The target was the enamine deaminase RidA from Sphingobium sp. SCG-1.

Target sequence: MVVHGERLAAAGLTLPLSQAVEANGFVFVSGQLGFLEGRLVDGGIREQTQVAIDNIQAALCEHNLSLRDVVRVGIWLKSPHDFPVFNEVYAKHFGPRFPARATVVSDLMLEDAVVEIDAIAARPQ

Starting nanobody, numbered sequentially along the chain: QVQLVESGGALVQPGGSLRLSCAASGFISNIYLMRWYRQAPGKEREWVAGMFTLSGRTSYEDSVKGRFTISRDDARNTVYLQMNSLKPEDTAVYYCNVRSSSSYWGQGTQVTVSS

A model of the two together, with the target as the first chain:
């Protein structure tokens, strides 16, 4: 997380993952939560989805790509009841040419997380 | 080479207001984050405010919440910091920061709050 969170990485919280990895013209973005400044944002599915997408954009921008370059997303929702609101927020940022997508219901590694999103982007020629 | 240029720093009395501006000398692609930092004499540079470009979501350091507002001109990638109810402890050089695949910094603008 990059808005304020450069110090949070320095606080010794290290996970064995990269935010994004580029290989063979594709950028693979690790699953993003609604995590801002070291914590999950308040506001449930709507706010957590928005922040998770902000985090995907940040990872892609580090690789000189944008959300328009995303070809695949994976989505984990804590509850199927959140699916309509999730789609509302998601469609604002990924339409009208939507990437391939899988959406499933699953528990998440943080108790209060309600959504996780990963992405694969393809670098234009 | 693209440079950020801050302007608007001045000497003001406590309780006064200032608006800082930050403009880029050229195009920067894929900006995702716009921030303000400040550095008082003898202290480390500290984060003040930030904004995500996608959502427009803002965040603030606790001591400036309610007094400072970060904003932008969507058409020109210009960043502003509106500073109200200024206090002597706000005295610092203020730096604009823009993040893309690289981090871009301005040279700073001096804000002095003194009676």
């Amino acid at each position: 997380m990059v808005v304020h969170g450069e110090r949070l990485a320095a606080a010794g919280l290290t996970l064995p993952l990269s935010q994004a990895v580029e290989a063979n013209g594709f950028v693979f973005v690790s699953g993003q939560l609604g995590f801002l400044e070291g914590r999950l944002v308040d506001g449930g599915i709507r706010e957590q989805t928005q922040v998770a997408i902000d985090n995907i954009q940040a990872a892609l921008c580090e690789h000189n790509l944008s959300l328009r370059d995303v070809v695949r997303v994976g989505i984990w929702l804590k509850s199927p009841h959140d699916f309509p609101v999730f789609n509302e927020v998601y469609a604002k940022h990924f339409g009208p040419r939507f990437p391939a997508r899988a959406t499933v219901v699953s528990d998440l590694m943080l108790e209060d997380a309600v959504v996780e999103i990963d992405a694969i982007a393809a670098r234009p020629q | 080479q693209v440079q950020l240029v801050e302007s608007g720093g001045a000497l003001v009395q406590p309780g006064g207001s200032l608006r800082l501006s930050c403009a880029a000398s050229g195009f920067i692609s894929n900006i995702y984050l716009m921030r303000w930092y400040r550095q008082a004499p003898g202290k480390e540079r500290e984060w003040v405010a930030g904004m995500f470009t996608l959502s427009g979501r803002t965040s603030y350091e606790d001591s400036v919440k309610g007094r400072f507002t970060i904003s932008r001109d969507d058409a020109r990638n210009t960043v502003y910091l509106q500073m109200n109810s200024l206090k002597p402890e706000d005295t610092a050089v203020y730096y604009c920061n823009v993040r893309s695949s690289s981090s871009y910094w301005g040279q700073g603008t001096q804000v002095t709050v003194s009676s």

All structures and binding effects were predicted rather than measured, and may be mistaken.

The first mutant, S100->G in CDR3, had a predicted interface that was likely worse than that of the incumbent, at this stage the starting design. The serine had only grazed target C61 and E62, yet with glycine the nanobody could not be placed reliably. Such faint contacts hardly explained the loss, which may have come from added flexibility in the loop.

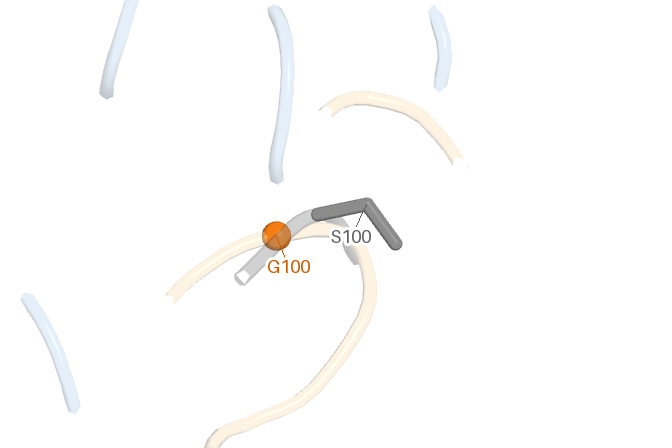
The S100->G site, with no target residue near enough to draw; close-ups show the old side chain in gray, the new in orange and target residues in blue. Only one of the repeated predictions is pictured each time, with dashes for its possible hydrogen bonds; some don't hold up in repeat predictions, and the text doesn't count them.

Combining Y32->L in CDR1 with L54->N in CDR2 was predicted to reduce binding sharply. Y32 had rested against target A58, C61 and E62 and hydrogen-bonded to E62, while L54 had nestled among target I53, Q57, L67 and H93. The mutant had no dependable binding mode. A polar amide seemed ill suited to the partly hydrophobic site around L54, but the two effects could not be separated.

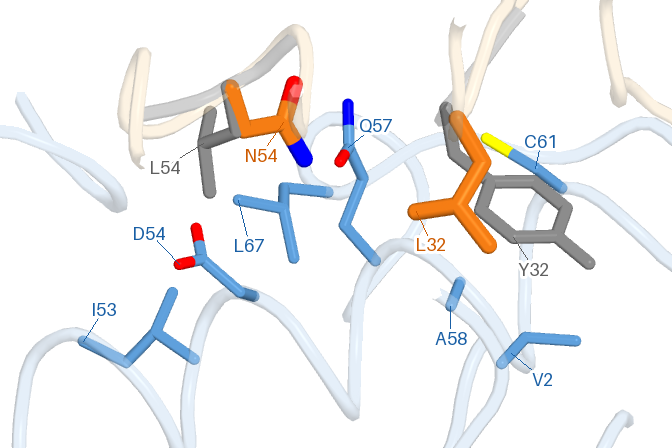
Y32->L and L54->N laid onto the earlier design's pose, near target I53, Q57, A58, C61 and L67.

After T58->A in CDR2, the modelled interface was plausibly as stable as before. Neither residue made lasting contact with the target. Elsewhere, binder R57 lost its contact with target L36, and binder S59 and S101 lost hydrogen bonds to target E37 and N64, apparently at little cost. The mutation was not retained.

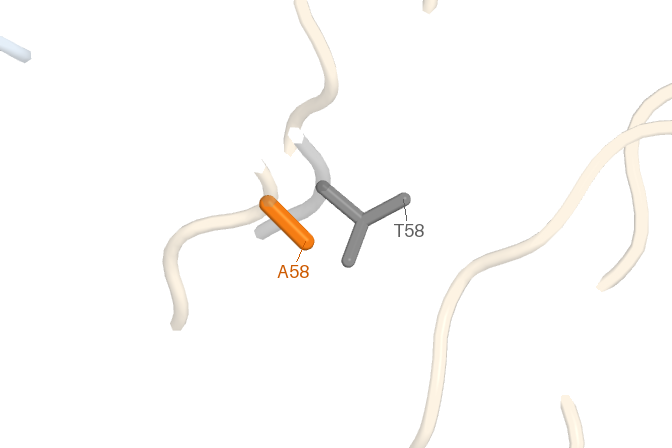
The T58->A site, with no target residue close enough to be drawn.

The predicted interface for S55->G, also in CDR2, was likely far worse than the incumbent's. The serine had lain against target Q50 and hydrogen-bonded to D54, both in a helix. Glycine removed the hydroxyl and loosened the backbone, and no convincing complex emerged, suggesting that this small side chain helped anchor the loop.

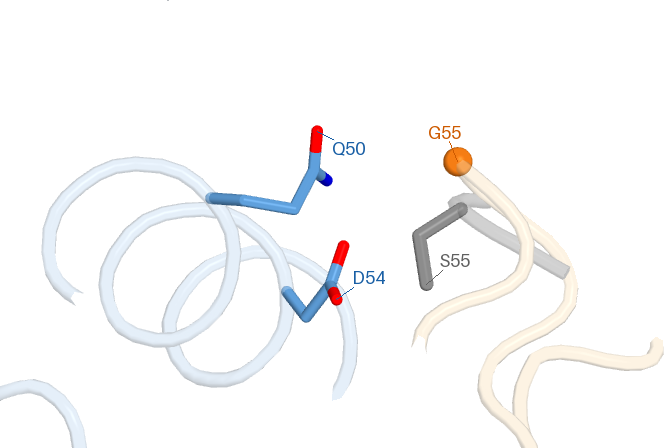
S55->G beside target Q50 and D54.

S55->D was likewise expected to reduce binding greatly, and its placement on the target was uncertain. Aspartate would have replaced a hydrogen-bond donor with a negative charge beside the target's own acidic D54. Taken with the glycine result, this implied that the position needed a small, neutral donor.

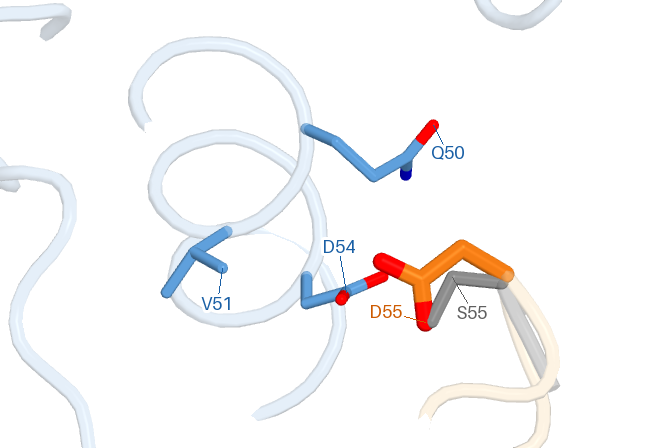
S55->D laid onto the earlier design's pose, with target Q50, V51 and D54.

With R99->S in CDR3, the computed interface was plausibly less stable. The arginine had formed a salt bridge with target E62. Serine had neither the charge nor the reach to replace it, which probably explained why the mutant settled into no clear orientation.

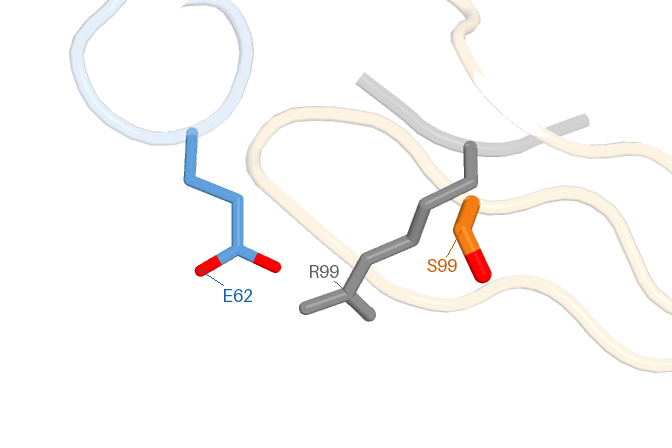
R99->S near target E62.

For S101->E in the same loop, the predicted interface was likely worse than the incumbent's. S101 had touched target E62 and hydrogen-bonded to N64, whereas the mutant could not be docked with confidence. A longer, negatively charged side chain was presumably unwelcome so near E62.

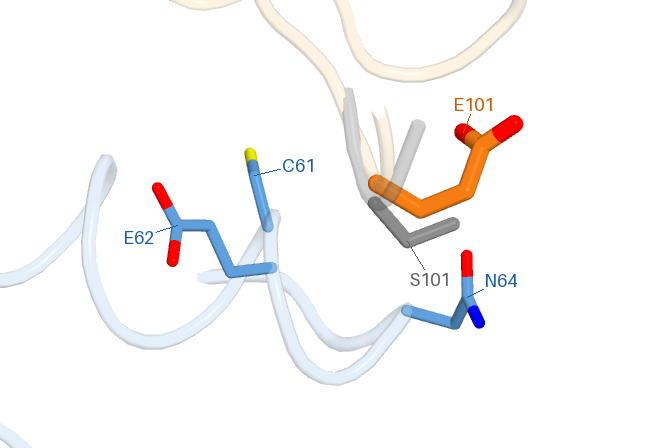
S101->E with target C61, E62 and N64.

S103->E, further along CDR3, was predicted to boost binding, and the mutant became the incumbent. Neither serine nor glutamate engaged the target persistently, so the contacts did not explain the gain. An indirect effect on loop shape or overall charge was possible.

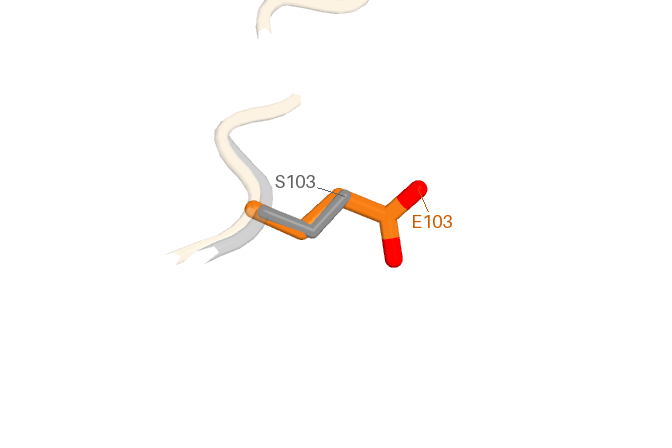
The S103->E site, with no target residue within drawing distance.

After R35->S in CDR1 together with G50->Y in CDR2, the modelled interface was plausibly much less stable. R35 had formed a salt bridge with target E6, and G50 had just brushed target M1. No reliable arrangement of the two chains remained. Loss of the charge pair, crowding by a ring where there had been no side chain, or both could have been responsible.

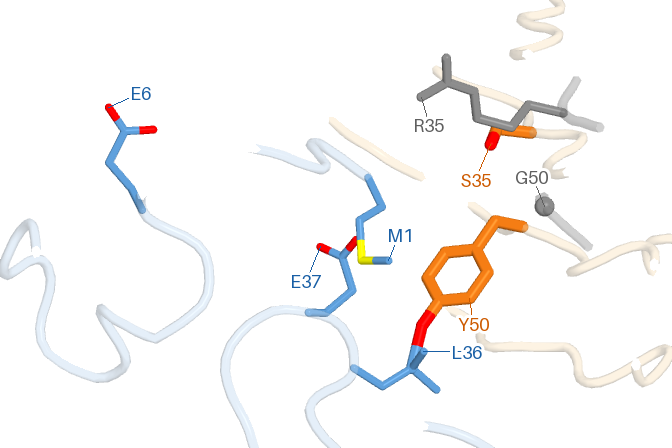
R35->S and G50->Y with target M1, E6, L36 and E37.

The predicted interface for L54->V in CDR2 was likely far worse than the incumbent's. Leucine had fitted among target I53, Q57, L67 and H93, but valine yielded no trustworthy complex. Valine is also hydrophobic, though shorter and branched nearer the backbone, so the site appeared to demand leucine's reach and shape. The result also suggested that L54->N could have sufficed for the earlier double mutant's loss.

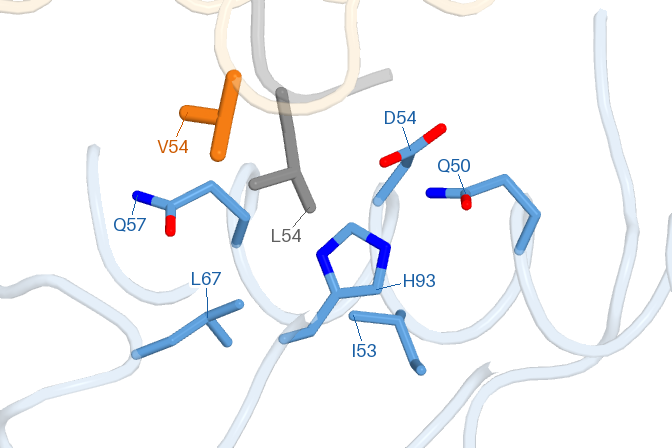
L54->V among target Q50, I53, D54, Q57, L67 and H93.

Pairing Y32->M in CDR1 with G50->L in CDR2 was expected to weaken binding severely, and left the binding mode unresolved. Methionine could not reproduce the tyrosine's hydrogen bond to target E62, while leucine added bulk where glycine had skimmed target M1. Both mutants with a large residue at binder position 50 had now fared poorly, hinting at a lack of room, although neither isolated that change.

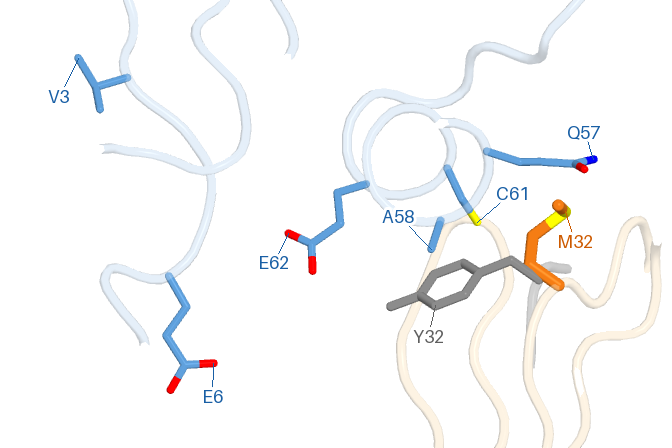
Y32->M with target V3, E6, Q57, A58, C61 and E62.

With I31->S and Y32->W, both in CDR1, the computed interface was plausibly as stable as before, and the incumbent stood. Tryptophan kept the contacts with target A58 and C61 and the hydrogen bond to E62, and also reached V3. S31 lightly touched target Q57, as isoleucine had, and C61 as well. Binder W47 and S59 gained contact with target H4. One hydrogen-bonding aromatic could apparently stand in for another, but the extra contacts brought no net benefit.

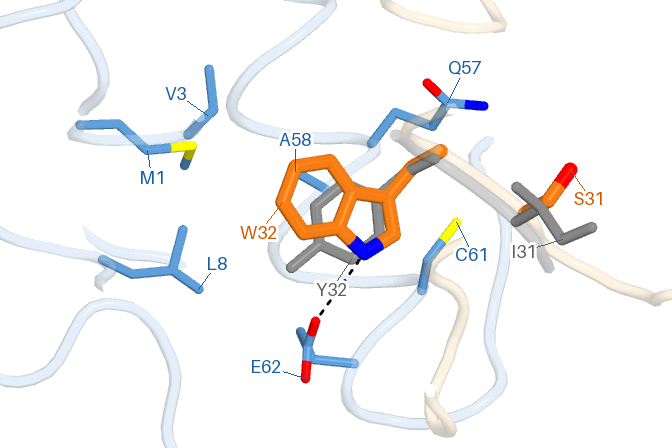
I31->S and Y32->W with target M1, V3, Q57, A58, C61 and E62.

The predicted interface for R99->F in CDR3 was likely much worse than that of the incumbent, in which the arginine formed salt bridges with both target E6 and E62. With phenylalanine, no credible pose was found. Its ring offered bulk but nothing to complement the carboxylates, reinforcing the inference that positive charge mattered here.

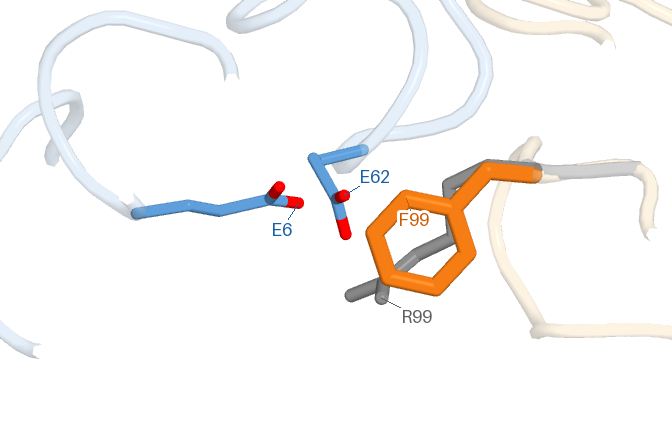
R99->F laid onto the earlier design's pose, near target E6 and E62.

The triple mutant L33->H, G50->I and R99->S, spanning all three CDRs, was predicted to reduce binding heavily. L33 had lain against target M1, G50 had grazed it, and R99 had paired with E6 and E62; the mutant had no well-defined placement. R99->S had already been unfavorable alone. The more polar residue at 33 and the bulk at 50 may have compounded the damage, but their shares were unknown.

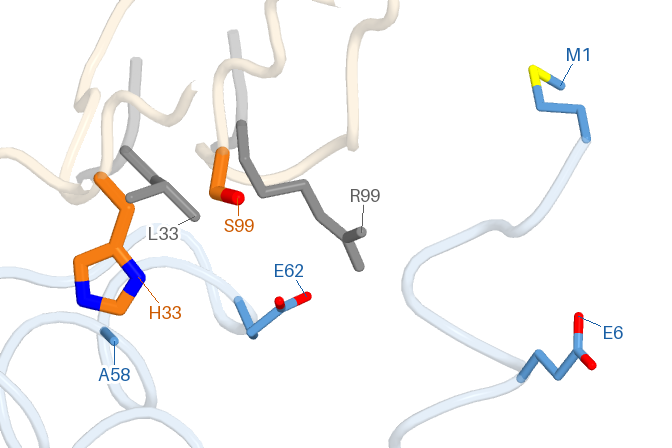
L33->H and R99->S with target M1, E6, A58 and E62.

After R99->K in CDR3, the modelled interface was plausibly more stable, and the mutation was carried forward alongside E103. Lysine kept the salt bridge to target E62 but not that to E6, while framework W47 gained contact with target H4. Set against serine and phenylalanine, this pointed to a positive charge at E62 as the important feature. Why lysine surpassed arginine was not evident from the contacts.

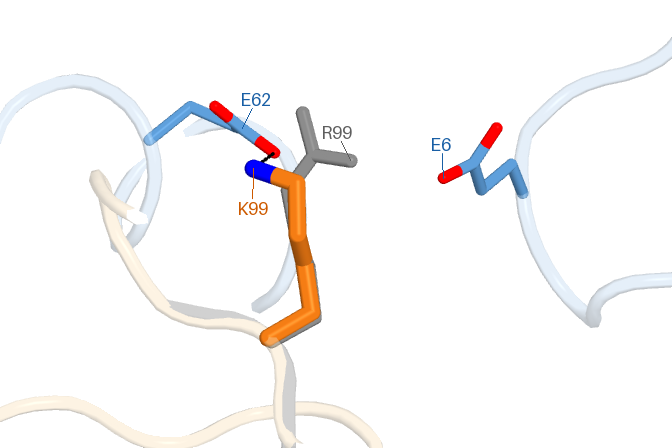
R99->K with target E6 and E62.

For R57->Y with T58->A, both in CDR2, the predicted interface was likely better than the incumbent's, which this mutant replaced. Arginine had lain along target L36, V41 and V51 and formed a salt bridge with E47. Tyrosine gave up the salt bridge but touched all four, its ring presumably suiting the three aliphatic side chains. Position 58 still made no sustained contact, and T58->A had been neutral in an earlier background, so tyrosine was the likelier contributor, though it was not tested alone.

The nanobody also shifted on the target. Binder R35 gained a salt bridge with target E37, W47 moved from target H4 to E37, and F52 reached target V51. Binder S59 lost its hydrogen bond to E37, and S101 its contact with target E62.

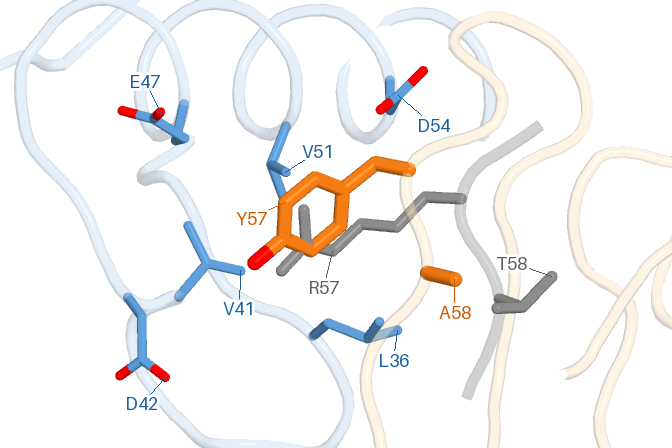
R57->Y and T58->A with target L36, V41, D42, E47, V51 and D54.

R35->Y in CDR1 was expected to reduce binding. Tyrosine exchanged the salt bridge with target E37 for a hydrogen bond and leaned on target L36, while binder F52 gained contact with target N55. These additions seemingly did not compensate for the lost charge pair, and arginine was kept.

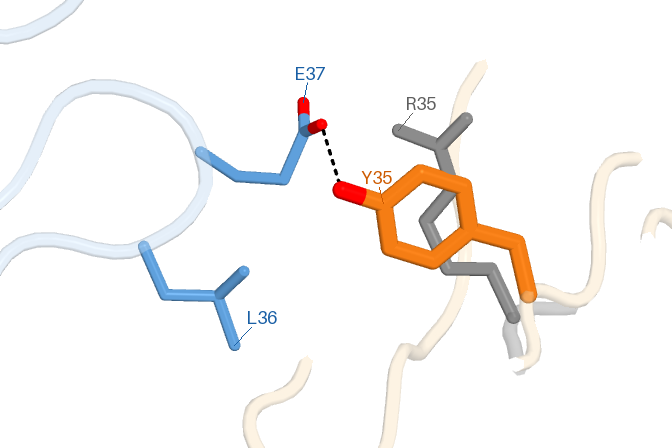
R35->Y beside target L36 and E37.

With Y32->G in CDR1, the computed interface was plausibly as stable as before, so the incumbent was unchanged. The tyrosine's packing on target A58, C61 and E62 and its hydrogen bond to E62 gave way to faint contact with Q57, A58 and C61. New interactions, a hydrogen bond from binder N30 to target N64 and contact between binder F52 and target N55, may have offset this. The ring was apparently dispensable in this background, which cautioned against blaming position 32 for the earlier losses in double mutants.

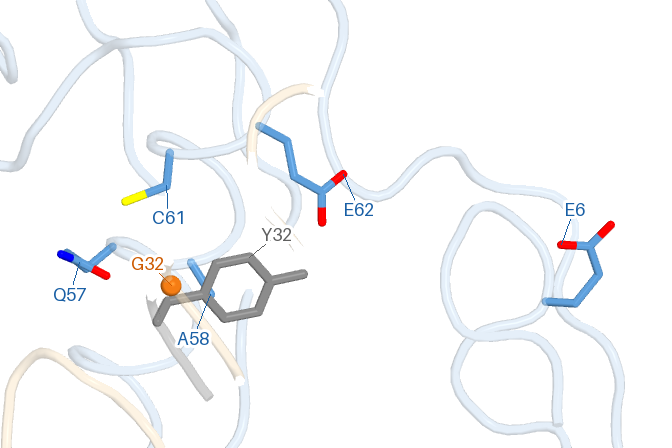
Y32->G with target E6, Q57, A58, C61 and E62.

The predicted interface for Y32->G combined with S59->N in CDR2 and S102->N in CDR3 was likely better than the incumbent's, and all three mutations were adopted. G32 only skimmed target A58 and C61, N59 touched target L36 as serine had, and position 102 remained without regular contact. Binder W47 gained target R39, and F52 exchanged target V51 for N55 and A58, while a salt bridge between binder K65 and target D42 was lost. Since Y32->G alone had been neutral, the gain probably involved one or both asparagines, perhaps by reseating the nanobody slightly, but their own contacts did not explain it.

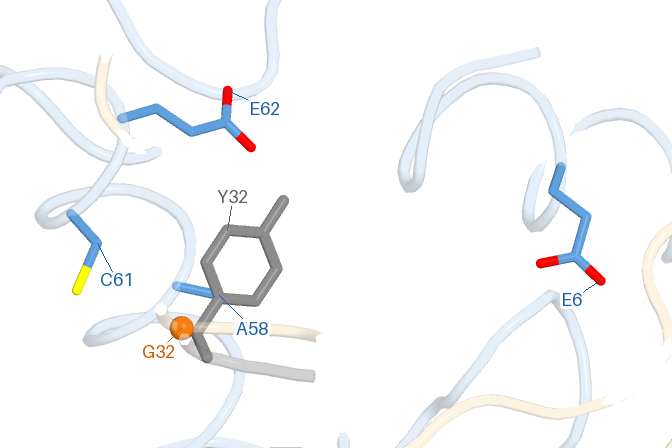
Y32->G in the triple mutant, with target E6, A58, C61 and E62.

This mutant was the best design overall, carrying Y32->G, R57->Y, T58->A, S59->N, R99->K, S102->N and S103->E. Its interface was modelled with confidence and predicted to be far better than that of the starting nanobody.

Final sequence: QVQLVESGGALVQPGGSLRLSCAASGFISNIGLMRWYRQAPGKEREWVAGMFTLSGYANYEDSVKGRFTISRDDARNTVYLQMNSLKPEDTAVYYCNVKSSNEYWGQGTQVTVSS

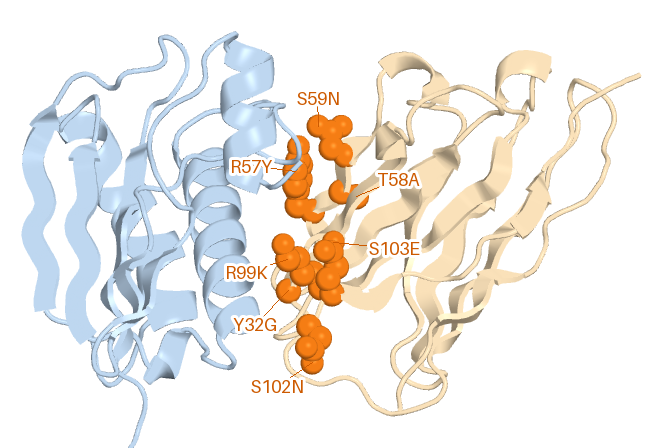
The whole final complex, with the target in pale blue, the binder in pale orange and side chains differing from the start as orange spheres.

Taken together, the predictions favored a binder anchored by CDR2 on the target's helical surface. They called for leucine at binder position 54, against target I53, D54, Q57 and H93, and serine at 55, hydrogen-bonded to target D54. The best design also placed aromatic rings at 52 and 57 over target L36 and the neighboring helix. Positive charges were preferred at 35, where arginine met target E37, and at 99, where lysine met target E62, while serine at 101 supplied a hydrogen bond to target N64. Framework W47, Y60 and D62 engaged the target loop around R39, though none was varied.

Position 32 accommodated either a large aromatic or glycine, and the benefits associated with positions 59, 102 and 103 had no clear contact explanation. The predictions disfavored shortening L54, placing glycine at 55 or 100, removing the charge at 35 or 99, and introducing an acid at 55 or 101 beside the target's own carboxylates. Bulk at binder position 50 also appeared best avoided, although that evidence came only from combined mutations.